The binder, an antibody Fv, covers a surface of NrdH-redoxin from Bacillota that runs from the loop and helix around the cysteine pair to a neighbouring helix and arginine-bearing loops. Every structure and binding outcome here is a model's prediction, and none is a measurement.

Target sequence: MAHKVEVYVQPGCADCRQAEEFLRELGIPFESYDVTADPEAYDRLVNRYESRVTATVVIDGQVFRGFGRNREAIARALQD

Starting design: VH: DVQLKQSGPGLVQPSQSLSITCTVSGFSLTSYDVHWVRQSPGKGLEWLGVIDGYGETDYNAAFISRLTISKDNSKSQVFFKMNSLQANDTGIYYCGREDSVDIEAYWGQGTSVTVSS VL: DIQMTQTTSSLSASLGDRVTISCRASQDILDFLNWYQQKPDGTVKLLIYYADDLISGVPSRFSGSGSGTDYSLTISNLEQEDIATYFCQQNFGEPYTFGGGTKLEIK

In silico complex, binder last:
């Protein structure tokens, strides 16, 4: 199944690099938003998704705050 | 539960290398980043670099020519090596893991390093 | 690199006082600002994350505020165990830089 996947990132964020590498290795298309350069992405992160954390991964509207600690849950969400 | 324990020599001669081992428990090195920070009298606290779960590193540009961070996931160990130490590298060196999701941070006990002149 | 400035290097106050420690960033850091406490024995503890989020177990007399380039740590009802040096740190972008620290002493 195709998923709508968004990743909210900032420059120099190691968790963010891990998130993107993980998705690329799985061949999962995703949109990456640099919250330090994109005010609308920052607003979505903080206000829509109620997150203060990068990486934040959003899969079909489900919010995962932090990648490394959610790796298994993210993998499960992508297998549906 | 989460602990980071540091070992390594405390006295270093000028132009020699510093090696510190950070042994972690309570978490997997494949799931979390480990950062290195030092505190010196002349420059206060300085972020030195990070190694991520995949083993990729980012370094502070001021240290990149002489700093190597590596790890052994199976031994739960992160290795810090810095070459060409000078007197102004004297300070306390820390490894740490930040946990921004639970709003927690875990630092090692620090390694006091003296570079004799 | 983003410069973090704590203009007050040392502060002396009485038990029960309210103290405020200031931190200024050389650019907007979008609230990616942490506060650390270093006790005299050298132990370092994170107090505040994302400008105003208290770390679990930190007493409520500690609070963070600010935005953009200007941030503050406030300690209300100062206690003896609050003797420490307080550092701000930005985690907006690498290298994650620290302020010079503010040493708090009790009269």
């Amino acid at each position: 199944m195709a998923h709508k996947v968004e990743v909210y990132v900032q420059p120099g964020c190691a968790d963010c690099r891990q998130a993107e590498e993980f998705l690329r290795e799985l061949g999962i298309p995703f949109e990456s938003y640099d919250v330090t350069a994109d005010p609308e992405a920052y607003d979505r992160l903080v206000n829509r998704y109620e997150s203060r954390v990068t990486a934040t991964v959003v899969i079909d509207g489900q919010v995962f705050r932090g990648f490394g600690r959610n790796r298994e849950a993210i993998a499960r969400a992508l297998q549906d | 539960d989460v602990q980071l324990k540091q070992s390594g020599p405390g006295l270093v001669q000028p132009s020699q290398s510093l090696s510190i081992t950070c042994t972690v428990s309570g978490f997997s090195l494949t799931s979390y980043d480990v950062h290195w920070v030092r505190q010196s009298p002349g420059k206060g606290l300085e972020w030195l670099g990070v190694i991520d779960g995949y083993g990729e590193t980012d370094y502070n540009a001021a240290f990149i020519s002489r700093l190597t961070i590596s790890k052994d996931n199976s031994k739960s160990q992160v290795f810090f090596k810095m070459n060409s130490l000078q007197a102004n590298d004297t300070g306390i060196y820390y490894c740490g893991r930040e946990d921004s999701v639970d709003i927690e941070a875990y630092w090692g006990q620090g390694t006091s390093v003296t570079v004799s002149s | 690199d983003i410069q973090m400035t704590q203009t007050t290097s040392s502060l002396s106050a009485s038990l029960g006082d309210r103290v405020t420690i200031s931190c200024r960033a050389s650019q907007d850091i979008l609230d990616f600002l942490n506060w650390y406490q270093q006790k005299p024995d050298g132990t370092v503890k994170l107090l505040i994350y994302y400008a105003d989020d208290l770390i679990s177990g930190v007493p409520s007399r500690f609070s963070g505020s600010g935005s953009g380039t200007d941030y503050s740590l406030t300690i209300s009802n100062l206690e003896q165990e609050d003797i420490a040096t307080y550092f701000c740190q930005q985690n907006f972008g690498e290298p994650y830089t620290f302020g010079g620290g503010t040493k708090l002493e009790i009269k």

Numbering is sequential along each chain. Binder residues carry VH or VL, and residues without a chain label belong to the target. The starting design is the first incumbent.

Against the target, the VL Y50F mutant is predicted to perform better than the incumbent. In CDR-L2, VL Tyr50 hydrogen-bonds to Tyr42 and rests against Arg52, whereas phenylalanine packs against both. This site seems to prefer a nonpolar ring, even though VH Asp99 loses its salt bridge to Arg69. The mutation is carried forward.

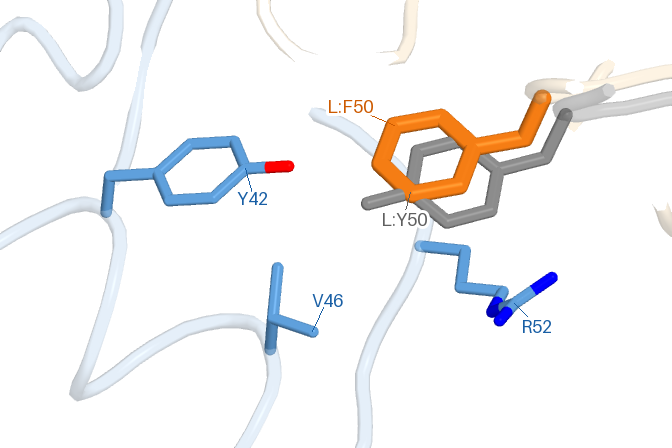
VL Y50F beside Tyr42, Val46 and Arg52, with the old side chain gray, the new one orange and target residues blue. In every panel, a dashed line is a polar contact in that particular model; the text follows the consensus of the predictions, so the two can differ.

Were the binder to take on VH S31L with VL Y49R, the predicted result would be a loss of binding. VH Leu31 in CDR-H1 gains a backbone hydrogen bond to Gln18, while framework position VL 49 goes from grazing Arg52 to grazing Thr54. VH Asp102 loses its salt bridge to Arg69, which may outweigh the gain.

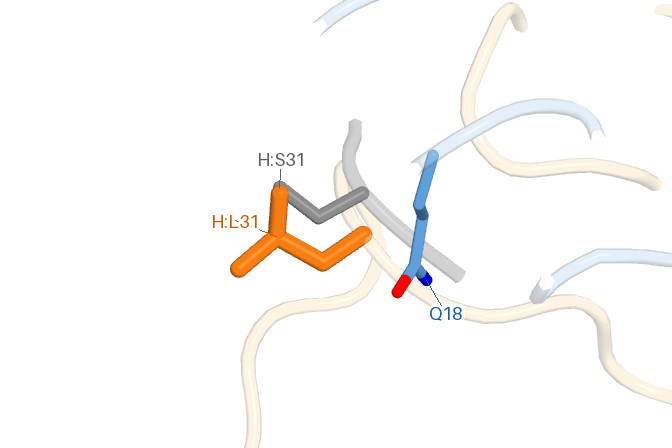
VH S31L near Gln18, with the old binder overlaid on the new pose.

What happens to predicted binding with VL E94I is that it goes up. The CDR-L3 glutamate only brushes Gly12, while isoleucine packs against it, plausibly because a nonpolar group suits exposed backbone with no charge to pair. VH Asp33 also gains hydrogen bonds to Gln18 and the Asp15 backbone, and VH Val50 meets Ala14. This mutant becomes the incumbent.

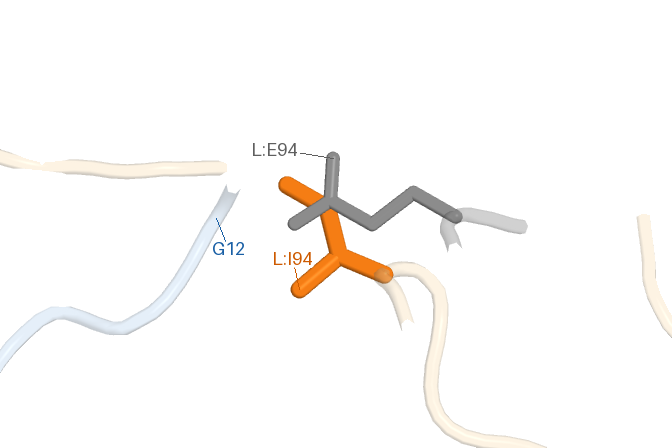
VL E94I next to Gly12.

The sequence containing VH S100W/VL L30W is expected to bind more loosely. VH Trp100 in CDR-H3 packs on Val53, which serine hardly reaches. VL Trp30 in CDR-L1 keeps leucine's contacts with Thr36 and Tyr42 and adds Val35, Asp38 and Pro39. However, VH contacts with Ala14 and Gln18 are lost, so the added bulk may shift the binder.

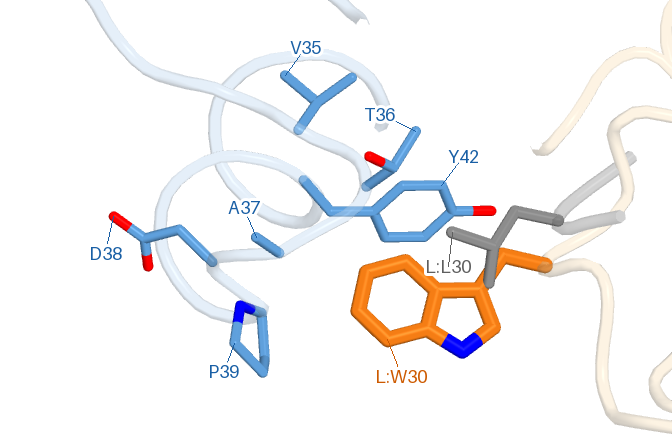
VL L30W with Val35, Thr36, Ala37, Asp38, Pro39 and Tyr42.

The VH D58Y/VL F50Y mutant performs far worse than the incumbent in the model. In CDR-H2, VH Tyr58 trades a salt bridge with Arg17 for a hydrogen bond and packing, and also reaches Gly12. VL Tyr50 hydrogen-bonds to Tyr42 but gives up phenylalanine's packing on Tyr42 and Val46. This pair alone cannot separate the two effects.

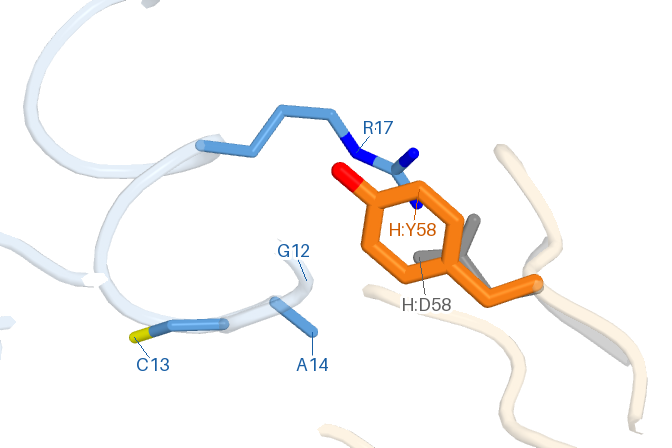
VH D58Y with Gly12, Cys13, Ala14 and Arg17.

Were the binder to take on VL F50L, the result would be a large predicted loss of binding. The model cannot place this mutant reliably, so its contacts are unknown. Leucine may be too small, or the wrong shape, to replace a flat ring spanning Tyr42, Val46 and Arg52.

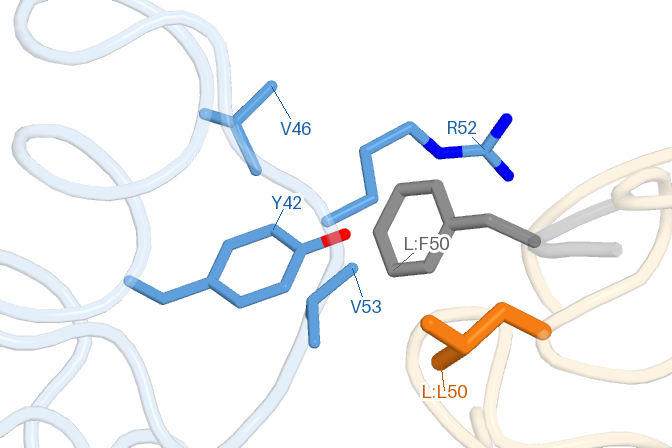
VL F50L with Tyr42, Val46, Arg52 and Val53.

With VH Y54L/VL L30T, predicted binding goes down sharply. In CDR-H2, VH Tyr54 lies along Gln18, Glu21 and Glu25, but leucine reaches only Glu21. VL Thr30 keeps the backbone hydrogen bond to Tyr42 and loses the packing on Thr36 and Tyr42. Both sites shed contact, and either could be responsible.

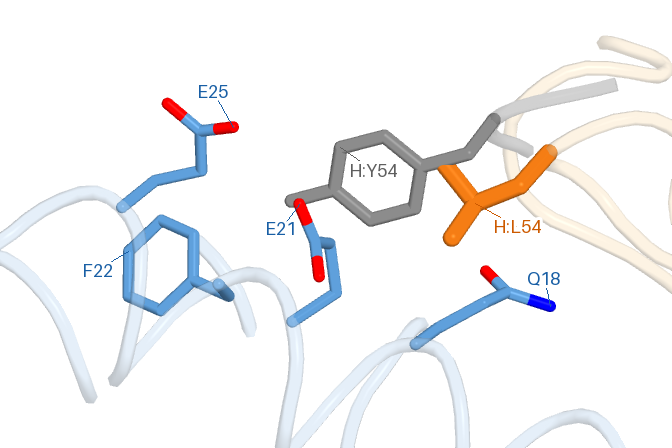
VH Y54L with Gln18, Glu21, Phe22 and Glu25.

The sequence containing VH G53K/VL Y96W is predicted to bind about as tightly as the incumbent. VH Lys53 in CDR-H2 replaces glycine's backbone hydrogen bond to Gln18 with a salt bridge to Asp15. In CDR-L3, VL Tyr96 skims Gly12 and Cys13, and tryptophan makes no lasting contact. VH Asp33 loses its hydrogen bonds, so gains and losses may cancel. Neither mutation is kept.

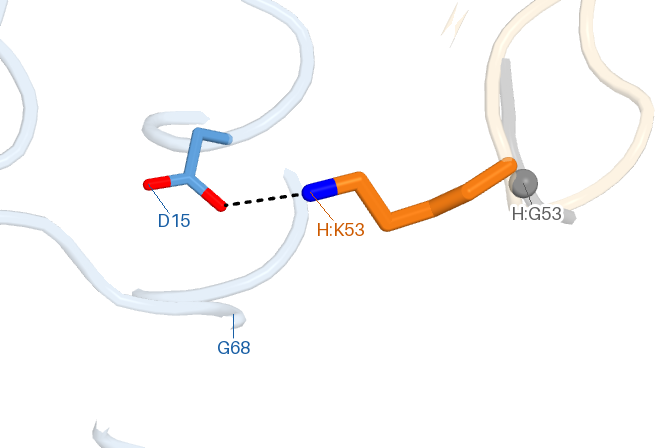
VH G53K near Asp15 and Gly68, with the old binder overlaid on the new pose.

On its own, the VL F50Y mutant is computed to perform far worse than the incumbent. The hydrogen bond to Tyr42 returns, packing on Tyr42 and Val46 goes, and VH contacts with Ala14, Asp15 and Gln18 are lost. The hydroxyl apparently prevents the ring from seating as well. This mutation could by itself account for the drop with VH D58Y/VL F50Y.

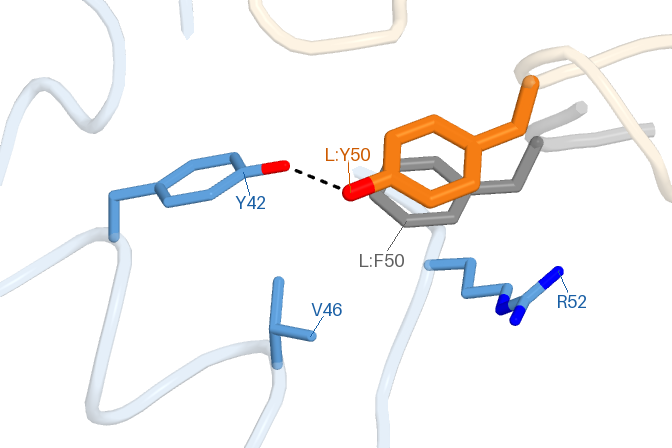
VL F50Y with Tyr42, Val46 and Arg52.

Were the binder to take on VL L30F, the modelled result would be weaker binding. Phenylalanine packs on Thr36 and Tyr42 and keeps the backbone hydrogen bond, just as leucine does. The contacts do not explain the loss.

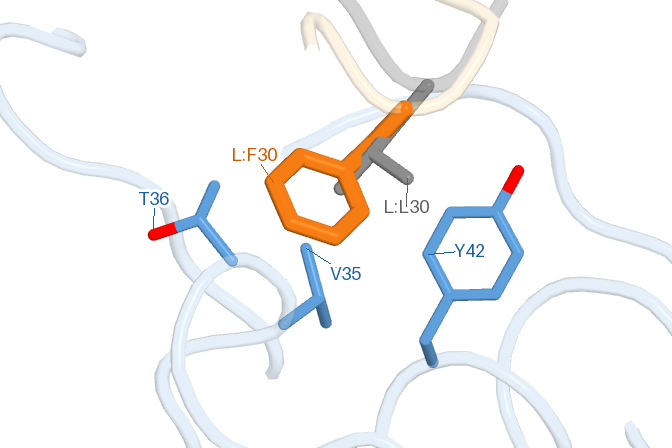
VL L30F with Val35, Thr36 and Tyr42.

With VL F32Y, expected binding falls steeply. In CDR-L1, VL Phe32 packs on Gln10 and Val35, and tyrosine retains only Gln10. The added hydroxyl gains no hydrogen bond and probably fits poorly in this partly nonpolar site.

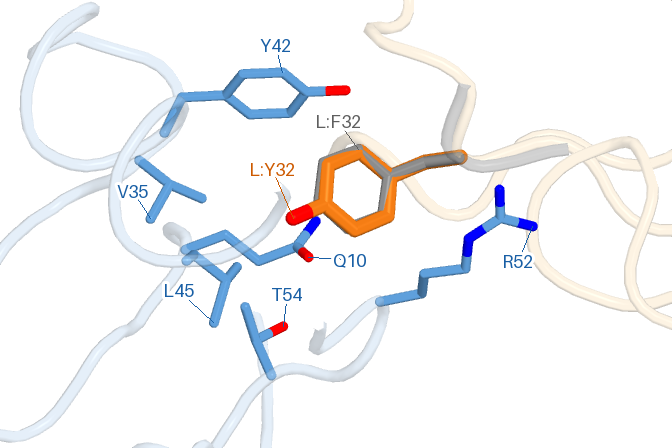
VL F32Y with Gln10, Val35, Tyr42, Leu45, Arg52 and Thr54.

The sequence containing VH D58N binds with essentially unchanged tightness in the prediction. The salt bridge to Arg17 disappears, and asparagine only brushes Gly12 and Arg17. That charge pair appears dispensable, perhaps because other CDR-H2 acids lie nearby. The incumbent stays.

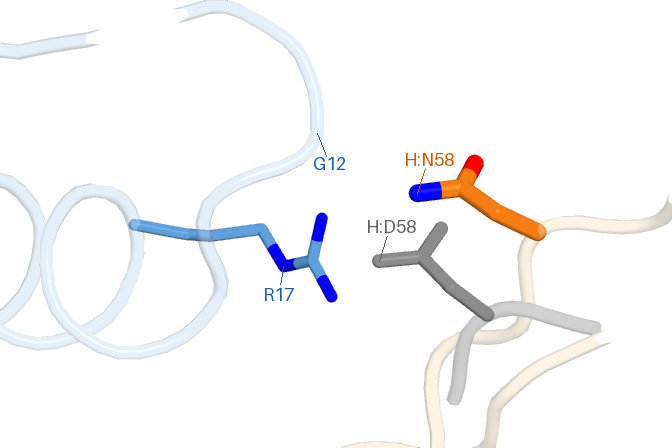
VH D58N with Gly12 and Arg17.

Against the target, the VH D33N/S100Y mutant is predicted to outperform the incumbent. VH Asn33 in CDR-H1 keeps the hydrogen bond to Gln18 but drops aspartate's contacts with Ala14 and the Asp15 backbone. VH Tyr100 grazes Val53, as serine does, and also Arg69. VH Asp99 gains a backbone hydrogen bond to Arg69, and VH Val101 moves from Arg69 to Asp15. Removing a negative charge near Asp15 may help, although VH Glu98 now approaches it. Neither mutation can be credited alone, and both are carried forward.

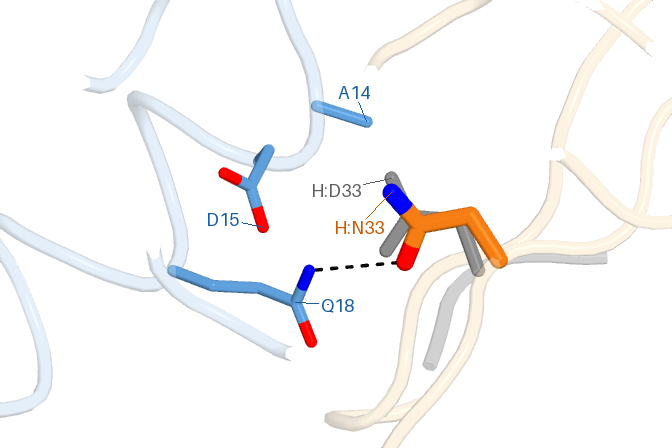
VH D33N with Ala14, Asp15 and Gln18.

Were the binder to take on VL L30S, it would be expected to lose binding strength. Serine preserves the backbone hydrogen bond to Tyr42 but is too short to pack on Thr36 and Tyr42. A new hydrogen bond from VL Asp31 to Tyr42 apparently fails to compensate.

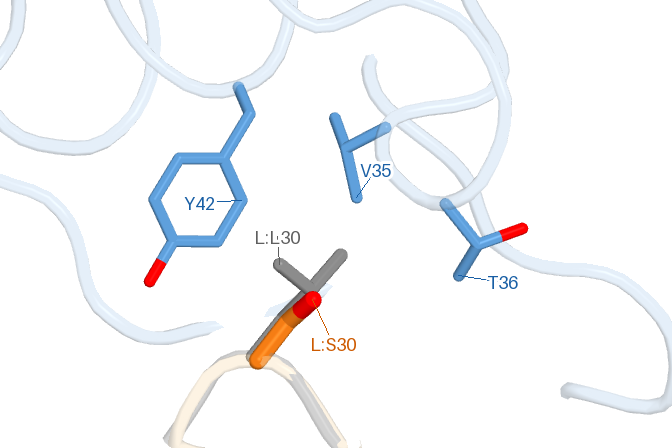
VL L30S with Val35, Thr36 and Tyr42.

What happens to computed binding with VH Y54W/VL F92L is that it goes down. VH Trp54 keeps Gln18 and exchanges Glu21 for Glu25. In CDR-L3, VL Leu92 retains phenylalanine's packing on Thr36 and backbone hydrogen bond to Gln10. Contacts with Asp15, Arg17 and Arg69 lapse elsewhere, which may matter more than the local changes.

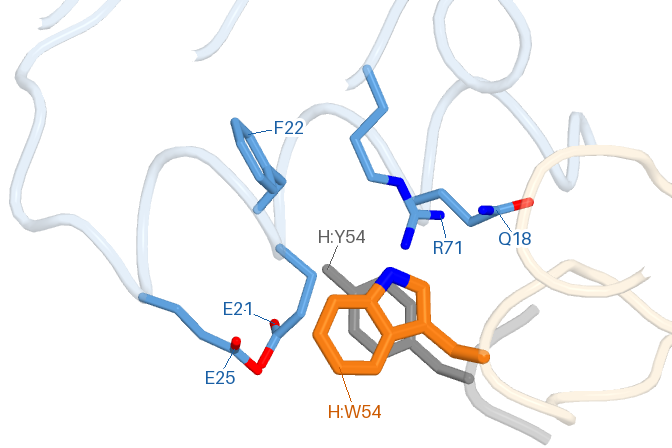
VH Y54W with Gln18, Glu21, Phe22, Glu25 and Arg71.

The sequence containing VH V50F/VL L30N is predicted to bind much more loosely. VH Phe50 in CDR-H2 adds Gly12 to valine's contact with Ala14. VL Asn30 holds Tyr42 but loses Thr36, and backbone hydrogen bonds from VH to Gln18 and Arg69 disappear. Crowding at the first site or poorer packing at the second could contribute.

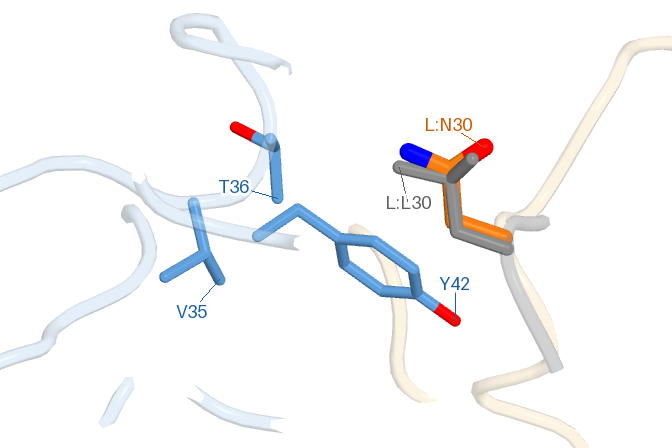
VL L30N with Val35, Thr36 and Tyr42.

The VH T30F/VL L30W mutant performs far worse than the incumbent in the prediction. VH Phe30 packs on Arg71, and its backbone hydrogen bond moves from Arg71 to Gln18. VL Trp30 again adds Val35 and Pro39, while VH Glu56 loses its salt bridge and packing with Arg17. As with the earlier tryptophan pair, wider local contact accompanies losses in CDR-H2.

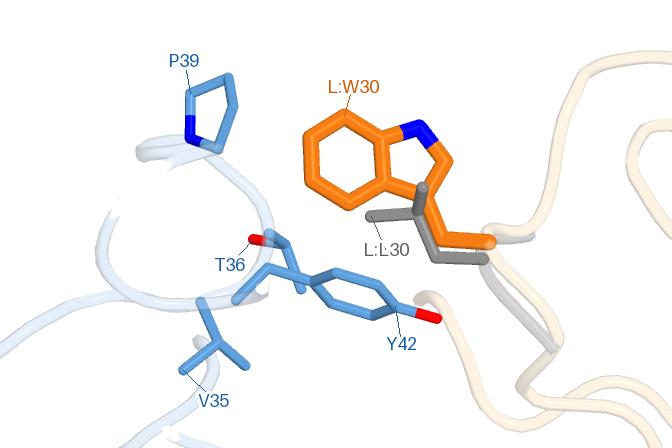
VL L30W with Val35, Thr36, Pro39 and Tyr42.

Were the binder to take on VH Y54E/Y100I, the predicted result would be little change in binding. VH Glu54 gives up packing on Gln18 and Glu21 for a salt bridge to Arg71. VH Ile100 packs on Val53, which tyrosine only grazes, and VH Asp102 loses its hydrogen bond to the Ala14 backbone. These exchanges may balance, and the incumbent stays.

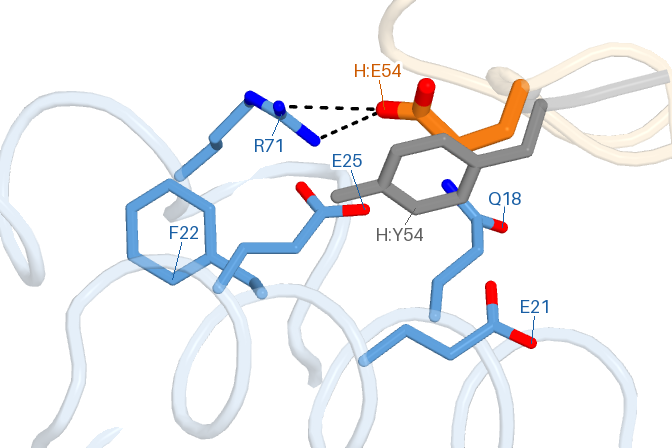
VH Y54E with Gln18, Glu21, Phe22, Glu25 and Arg71.

The best design overall carries VH D33N/S100Y and VL Y50F/E94I. It is predicted to bind far better than the start, with a confidently modelled interface.

Final design: VH: DVQLKQSGPGLVQPSQSLSITCTVSGFSLTSYNVHWVRQSPGKGLEWLGVIDGYGETDYNAAFISRLTISKDNSKSQVFFKMNSLQANDTGIYYCGREDYVDIEAYWGQGTSVTVSS VL: DIQMTQTTSSLSASLGDRVTISCRASQDILDFLNWYQQKPDGTVKLLIYFADDLISGVPSRFSGSGSGTDYSLTISNLEQEDIATYFCQQNFGIPYTFGGGTKLEIK

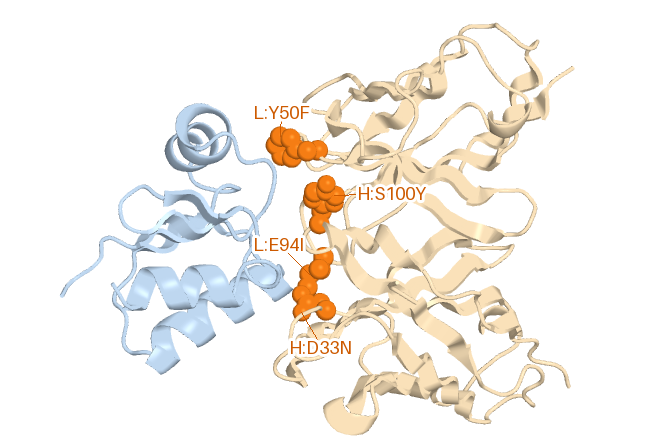
The final complex, with the target pale blue, the binder pale orange and side chains that differ from the start as orange spheres.

The predictions favor closely fitted nonpolar side chains on VL. They call for phenylalanine at VL 50 against Tyr42, Val46 and Arg52, phenylalanine at VL 32 against Gln10 and Val35, leucine at VL 30 against Thr36 and Tyr42, and isoleucine rather than glutamate at VL 94 over Gly12. They argue against a ring hydroxyl at VL 32 or 50, leucine at VL 50, and either serine or phenylalanine at VL 30, where no replacement tried gives a better design.

On VH, the predictions favor Asn33 hydrogen-bonding to Gln18, supported only in combination with VH Tyr100. Acidic side chains at VH 52, 56 and 58 meet Arg17, and those at VL 52 and 53 meet Arg52, though the charge at VH 58 appears optional. Added bulk is best avoided where it comes at the cost of the VH contacts around Ala14, Arg17 and Gln18.